The target is a DUF4252 domain-containing protein from Bacteroidota, possibly a single domain of it.

Target sequence: MRLVSVIILIGFFATSQGQLYVLKDHRPDSNEHYQQLFDSLPEMCDSFYITFLKKDLGGMKKFVPQVKYLRATFDTMSIEYREDQVIYRQQMILRNLQKDYRKILKNSEKSKLKLKRIERGKTQYNFGKDDDNNRYCYVTVNCKRRKHQYELKYLAILLNGSWFVGDELNFKEIVK

Starting minibinder sequence: MSEALNELAAEFYSAIGGRREVRERALEYLKAHPELKEELIEFAKKQFDKKELEAVKEIIASQ

Every structure here is a prediction, and every statement about binding is inferred from those predictions without any measurement.

## Design 1: Tyr13Ser and Asp49Gln

With Tyr13Ser and Asp49Gln, computed binding goes down sharply from the starting binder, which remains the parent. Tyr13, on the binder's first helix, lies against the target's Phe127, Arg135 and Trp163 and hydrogen-bonds to the backbone of Gly128. Binder loop residue Asp49 forms a salt bridge with target Lys129. The variant cannot be placed reliably, and either the missing ring or the missing charge could be responsible.

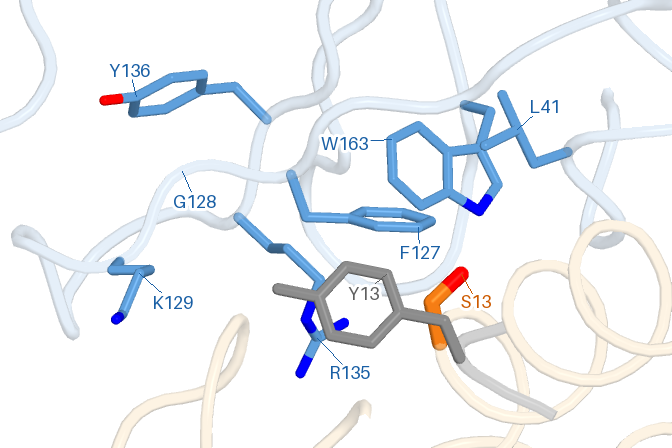
Tyr13Ser near target Phe127, Gly128, Arg135 and Trp163, with the old side chain gray, the new one orange and target residues blue. In every panel, a dashed line is a polar contact in that particular model; the text counts only contacts that most of the models share.

## Design 2: Asn6Gln and Gln47Lys

The modelled interface improves with Asn6Gln and Gln47Lys. On the first helix, Asn6 touches only the target's Tyr125. The longer glutamine also reaches Gln124 and hydrogen-bonds to the Tyr125 backbone, a good match between an amide and an exposed strand. Position 47, on the third helix, has no lasting target contact before or after. Gln6 is thus the likelier contributor, though it is not tested alone. Both substitutions enter the parent.

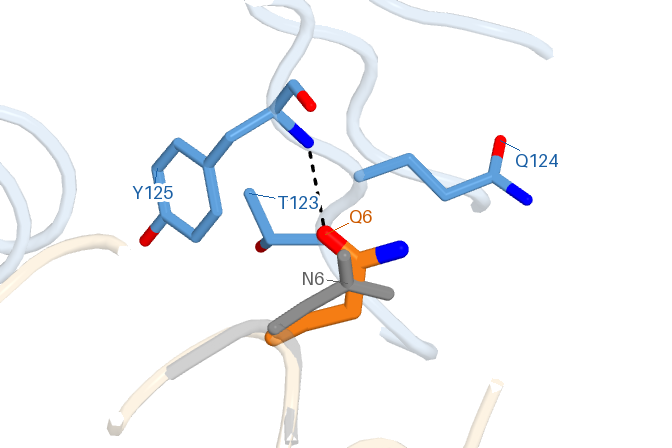
Asn6Gln beside target Thr123, Gln124 and Tyr125.

## Design 3: Glu7Ala and Ala10Leu

Glu7Ala with Ala10Leu is far inferior to the parent by the score. Binder Glu7 rests on target Tyr125 and hydrogen-bonds to it, while Ala10, a turn further along, fits among Pro42, Tyr125 and Phe127. No dependable pose emerges for the variant. Alanine cannot make the glutamate's hydrogen bond, and leucine may be too large for so enclosed a site.

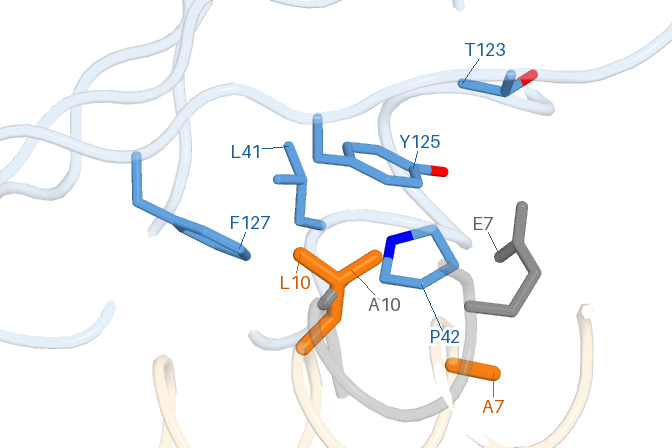
Glu7Ala and Ala10Leu with target Leu41, Pro42, Tyr125 and Phe127.

## Design 4: Glu52His

Under Glu52His, the modelled interface deteriorates. Glu52, on the binder's fourth helix, forms a salt bridge with target Lys129, whereas the largely neutral histidine leans on Arg135 instead. Binder Asp49 also comes close to the like-charged target Asp131, and Glu7 loses its hold on Tyr125. An acid at position 52 seems to help keep the binder seated.

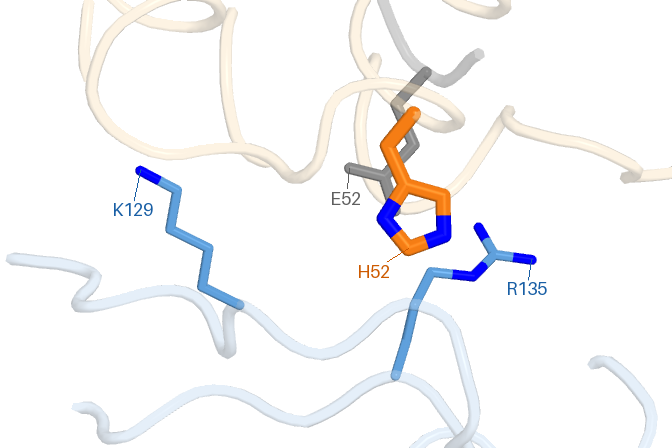
Glu52His with target Lys129 and Arg135.

## Design 5: Glu11Tyr

Glu11Tyr sends computed binding up by a wide margin. Glu11, on the first helix, hydrogen-bonds to target Ser40 and touches Pro42. Tyrosine gives up that bond but lies against both residues. Target Ser40 also gains a contact with binder Ser14 and a hydrogen bond with binder Arg25. An aromatic face suits a proline ring, and removing a negative charge near the target's Asp39 and Glu43 may help too. This design becomes the parent.

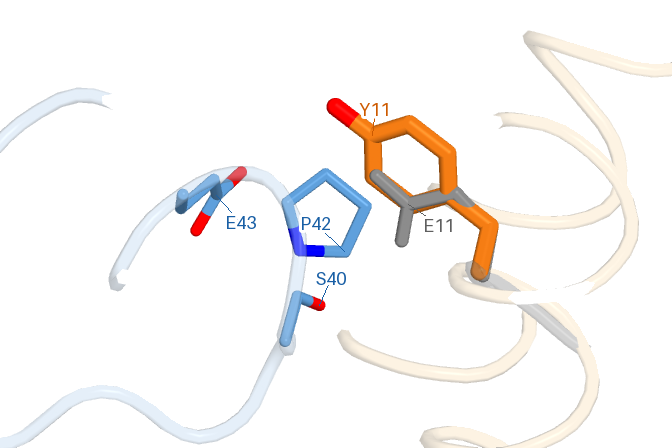
Glu11Tyr beside target Ser40, Pro42 and Glu43.

## Design 6: Gln6Glu and Ile16Leu

Combining Gln6Glu with Ile16Leu gives a design inferior to the parent by the score. Glu6 keeps the glutamine's contacts and adds one with target Lys122. In the loop after the first helix, Ile16 presses against target Arg135 and hydrogen-bonds to it through the backbone, but leucine only grazes it. Binder Tyr13 loses its own backbone bond to Arg135, which pairs with binder Glu52 instead. The disturbance around this arginine is a plausible cause, although the substitutions are not separated.

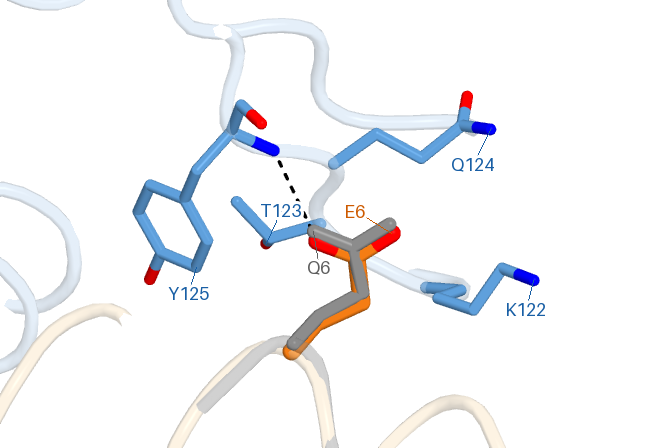
Gln6Glu with target Lys122, Gln124 and Tyr125.

## Design 7: Ala9Ser and Tyr11Met

The modelled interface deteriorates greatly when Ala9Ser and Tyr11Met are made together. Position 9, on the first helix, touches target Phe127 as either residue. Met11 still reaches Pro42 but no longer covers Ser40. Binder Glu7 shifts from Tyr125 to Pro42, and Arg25 loses its hydrogen bond to Ser40. A flexible methionine may be a poor stand-in for the flat ring, and the parent is kept.

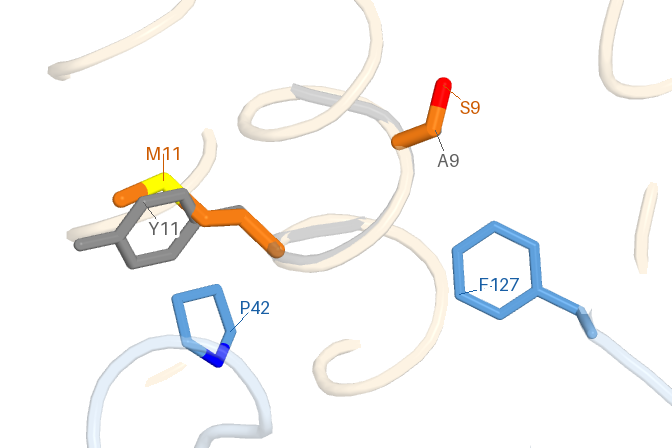
Ala9Ser and Tyr11Met near target Pro42 and Phe127, with the old binder laid onto the new pose.

## Design 8: Tyr13Phe and Phe48Trp

Tyr13Phe and Phe48Trp leave computed binding about level, and the parent stands. Phe13 loses the hydrogen bond to the target's Gly128 backbone but keeps the contacts with Phe127, Arg135 and Trp163. At binder loop position 48, tryptophan meets Phe127 as phenylalanine does. The ring at position 13 appears to matter more than its hydroxyl.

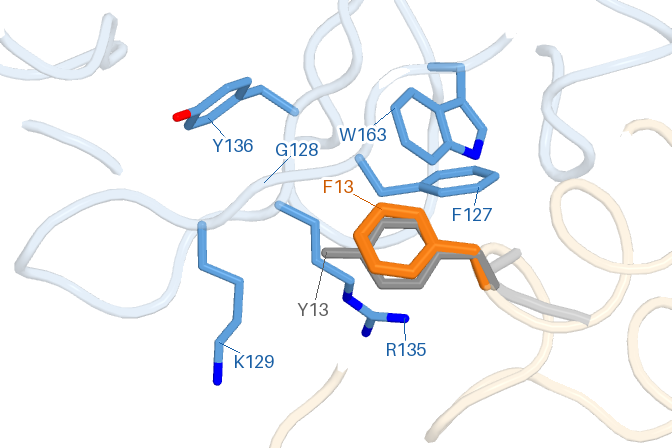
Tyr13Phe among target Phe127, Gly128, Arg135 and Trp163.

## Design 9: Tyr11Leu and Ser14Gln

With Tyr11Leu and Ser14Gln, the design is far inferior by the score, and its placement is uncertain. In the parent, Tyr11 covers target Ser40 and Pro42. Ser14, on the same helix, touches Ser40 and hydrogen-bonds to both the Leu41 backbone and Trp163. Glutamine is polar too, but probably too long for those close bonds, and leucine lacks the aromatic face. Both substitutions are dropped.

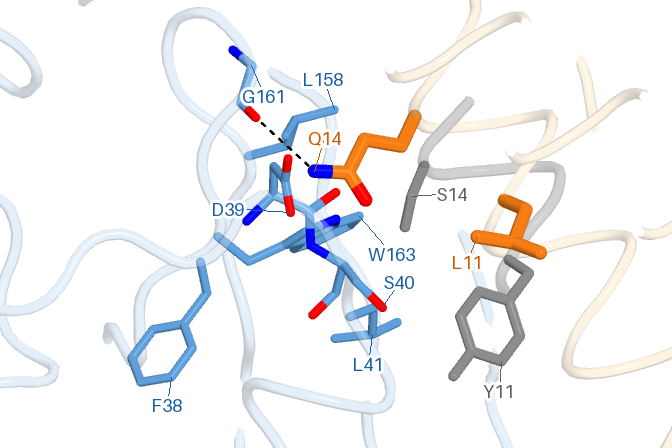
Tyr11Leu and Ser14Gln near target Asp39, Ser40, Leu41 and Trp163.

## Design 10: Tyr13Gly and Ser14Ala

Computed binding goes down steeply for Tyr13Gly with Ser14Ala, and no trustworthy pose is found. Glycine removes the ring that lies against target Phe127, Arg135 and Trp163, and tends to loosen a helix. Alanine fits where serine does but lacks the hydroxyl that bonds to target Leu41 and Trp163. The cost cannot be divided between the two.

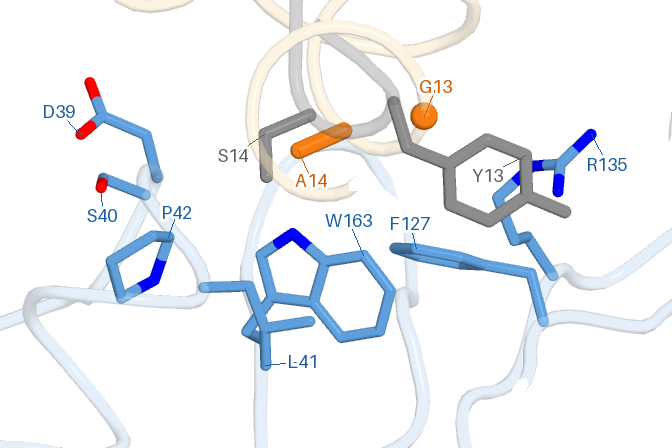
Tyr13Gly and Ser14Ala with target Leu41, Phe127, Arg135 and Trp163.

## Design 11: Tyr11Phe and Arg25Tyr

Tyr11Phe and Arg25Tyr make the modelled interface deteriorate markedly. Phe11 still covers target Ser40 and Pro42. Arg25, on the binder's second helix, forms salt bridges with target Asp39 and Glu43 and a hydrogen bond with Ser40, while tyrosine makes no sustained contact. Losing the positive charge opposite these acids is the likelier explanation, though a role for the Tyr11 hydroxyl is not excluded.

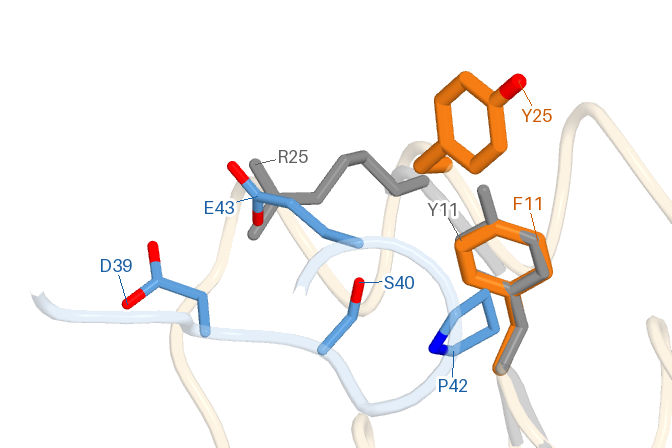
Tyr11Phe and Arg25Tyr facing target Asp39, Ser40, Pro42 and Glu43.

## Design 12: Ala9Ser and Arg25Lys

The pairing of Ala9Ser and Arg25Lys is superior to the parent by the score, and both are carried forward. Ser9 touches target Phe127 just as alanine does. Lys25 keeps the salt bridges to Asp39 and Glu43 but not the hydrogen bond to Ser40. These contacts do not explain the gain. They do suggest that charge is what counts at position 25, and the tolerance of Ser9 here points to Tyr11Met as the problem in design 7.

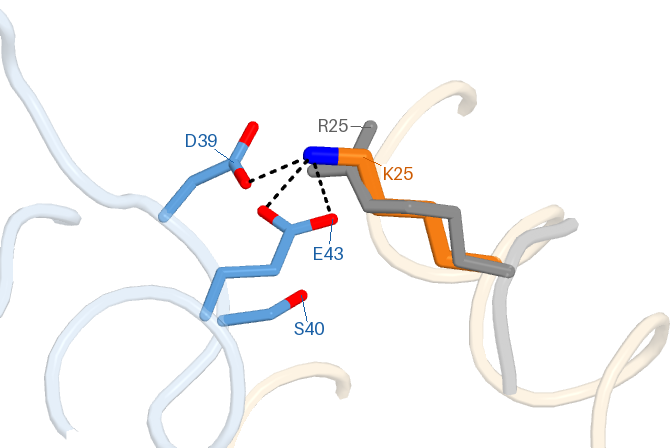
Arg25Lys with target Asp39, Ser40 and Glu43.

## Design 13: Glu3Leu and Tyr13Phe

Glu3Leu together with Tyr13Phe brings computed binding down. Position 3, early in the first helix, touches target Lys122 either way, but leucine offers no complementary charge. Phe13 again loses the bond to Gly128, and binder Ala10 loses contact with target Leu41. Since Tyr13Phe is tolerated in design 8, Glu3Leu may be the costlier substitution, although the backgrounds differ.

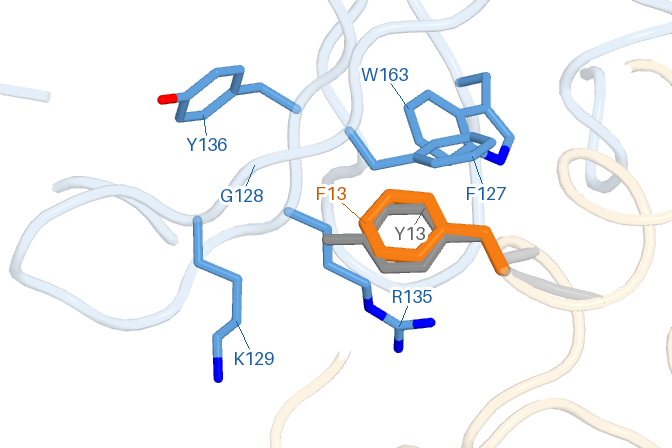
Tyr13Phe beside target Phe127, Gly128, Arg135 and Trp163.

## Design 14: Glu7Val and Ser14Val

For Glu7Val and Ser14Val, the modelled interface deteriorates severely, leaving no credible pose. Valine can reproduce neither the Glu7 hydrogen bond to target Tyr125 nor the Ser14 bonds to Leu41 and Trp163. Its branched side chain is also less favorable in a helix, so both lost bonds and local strain could contribute.

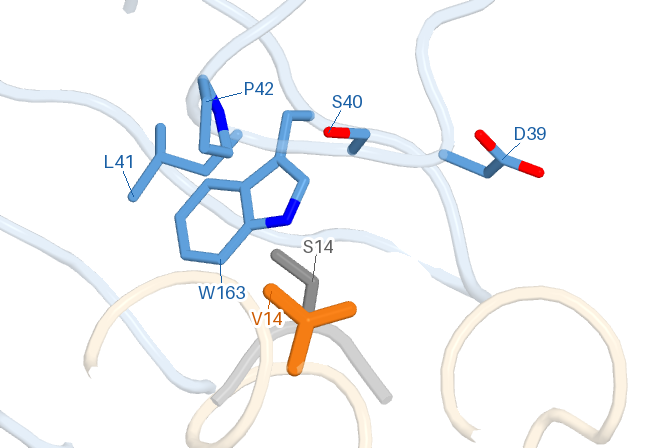
Ser14Val near target Ser40, Leu41, Pro42 and Trp163.

## Design 15: Asp49Glu and Glu52Phe

Asp49Glu with Glu52Phe proves far inferior by the score. In the parent, both binder acids form salt bridges with target Lys129, while the variant has no reliable placement. Position 49 keeps its charge with a longer reach, and position 52 loses its charge altogether. That loss echoes Glu52His, though the lengthened acid may share the blame.

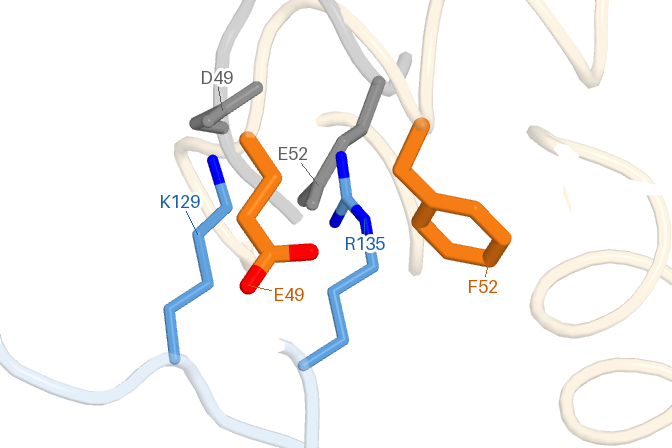
Asp49Glu and Glu52Phe with target Lys129 and Arg135.

## Design 16: Ser14Tyr

Ser14Tyr alone sends computed binding far down, and the binder's position becomes uncertain. Serine sits close to target Ser40 and bonds to the Leu41 backbone and Trp163. Tyrosine carries its hydroxyl at the end of a bulky ring, probably too far out to make those bonds. Together with the designs containing glutamine, alanine and valine here, this suggests a site that needs both small size and a hydroxyl.

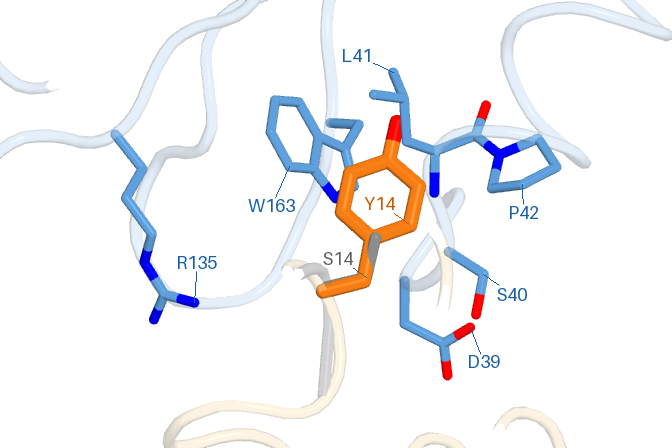
Ser14Tyr near target Ser40, Leu41 and Trp163, with the variant laid onto the earlier design's pose.

## Design 17: Val22Lys

With Val22Lys, the design is inferior to the parent by the score. Val22, on the second helix, rests against target Asp39. Lysine keeps that contact and adds a hydrogen bond to the Gly161 backbone, but forms no salt bridge with the aspartate. The contacts give no clear reason for the decline, and an added bond evidently need not help.

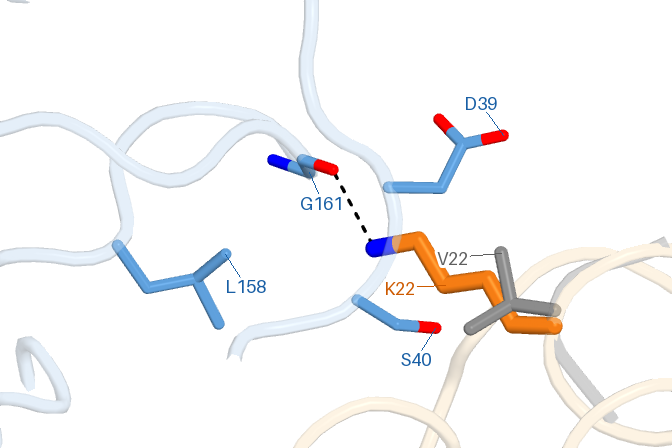
Val22Lys with target Asp39, Ser40, Leu158 and Gly161.

## Design 18: Phe48Trp

Phe48Trp leaves the modelled interface essentially unchanged, so the parent is retained. Either ring reaches from the binder loop to target Phe127, and the larger one finds no further partner. This also suggests that Trp48 is not masking a substantial cost of Tyr13Phe in design 8.

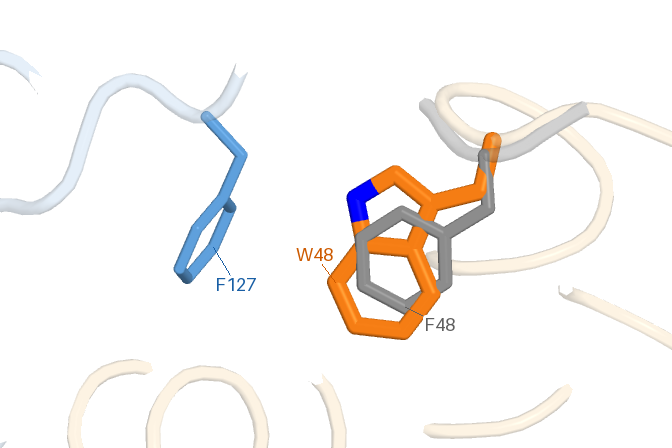
Phe48Trp against target Phe127.

## What the predictions favor

The best binder overall is design 12, which carries Asn6Gln, Ala9Ser, Glu11Tyr, Arg25Lys and Gln47Lys. It is far superior to the start by the score, and its interface is predicted with confidence.

Final sequence: MSEALQELSAYFYSAIGGRREVREKALEYLKAHPELKEELIEFAKKKFDKKELEAVKEIIASQ

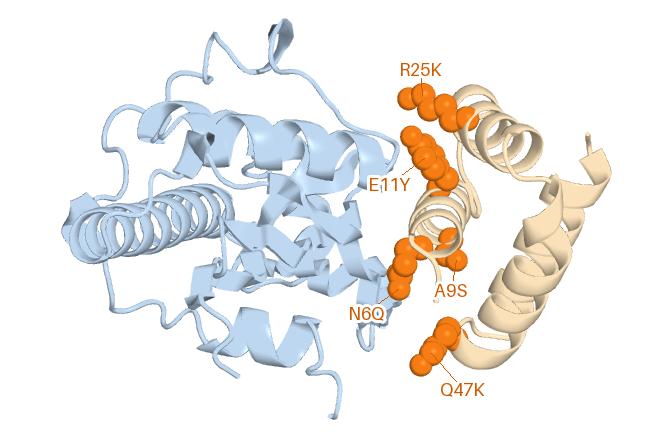
The final complex, with the target pale blue, the binder pale orange and side chains that differ from the start as orange spheres.

The predictions favor a first helix that alternates small residues with aromatic ones. Binder position 11 does best with tyrosine over target Ser40 and Pro42, and position 13 with an aromatic ring against Phe127, Arg135 and Trp163. Next to these rings, they favor alanine at 10 and serine at 14, whose hydroxyl bonds to Leu41 and Trp163. Gln6 and Glu7 supply hydrogen bonds to target Tyr125, Ile16 holds Arg135, and position 48 accepts phenylalanine or tryptophan against Phe127.

Around this core, the models favor matched charges: a basic residue at binder position 25 for target Asp39 and Glu43, and acids at 49 and 52 for Lys129. They disfavor bulk at 14, lysine at 22 and loss of the acid at 52. Paired substitutions also caution, less conclusively, against enlarging Ala10, removing the ring at 11 or 13, and putting nonpolar residues in place of Glu3 or Glu7.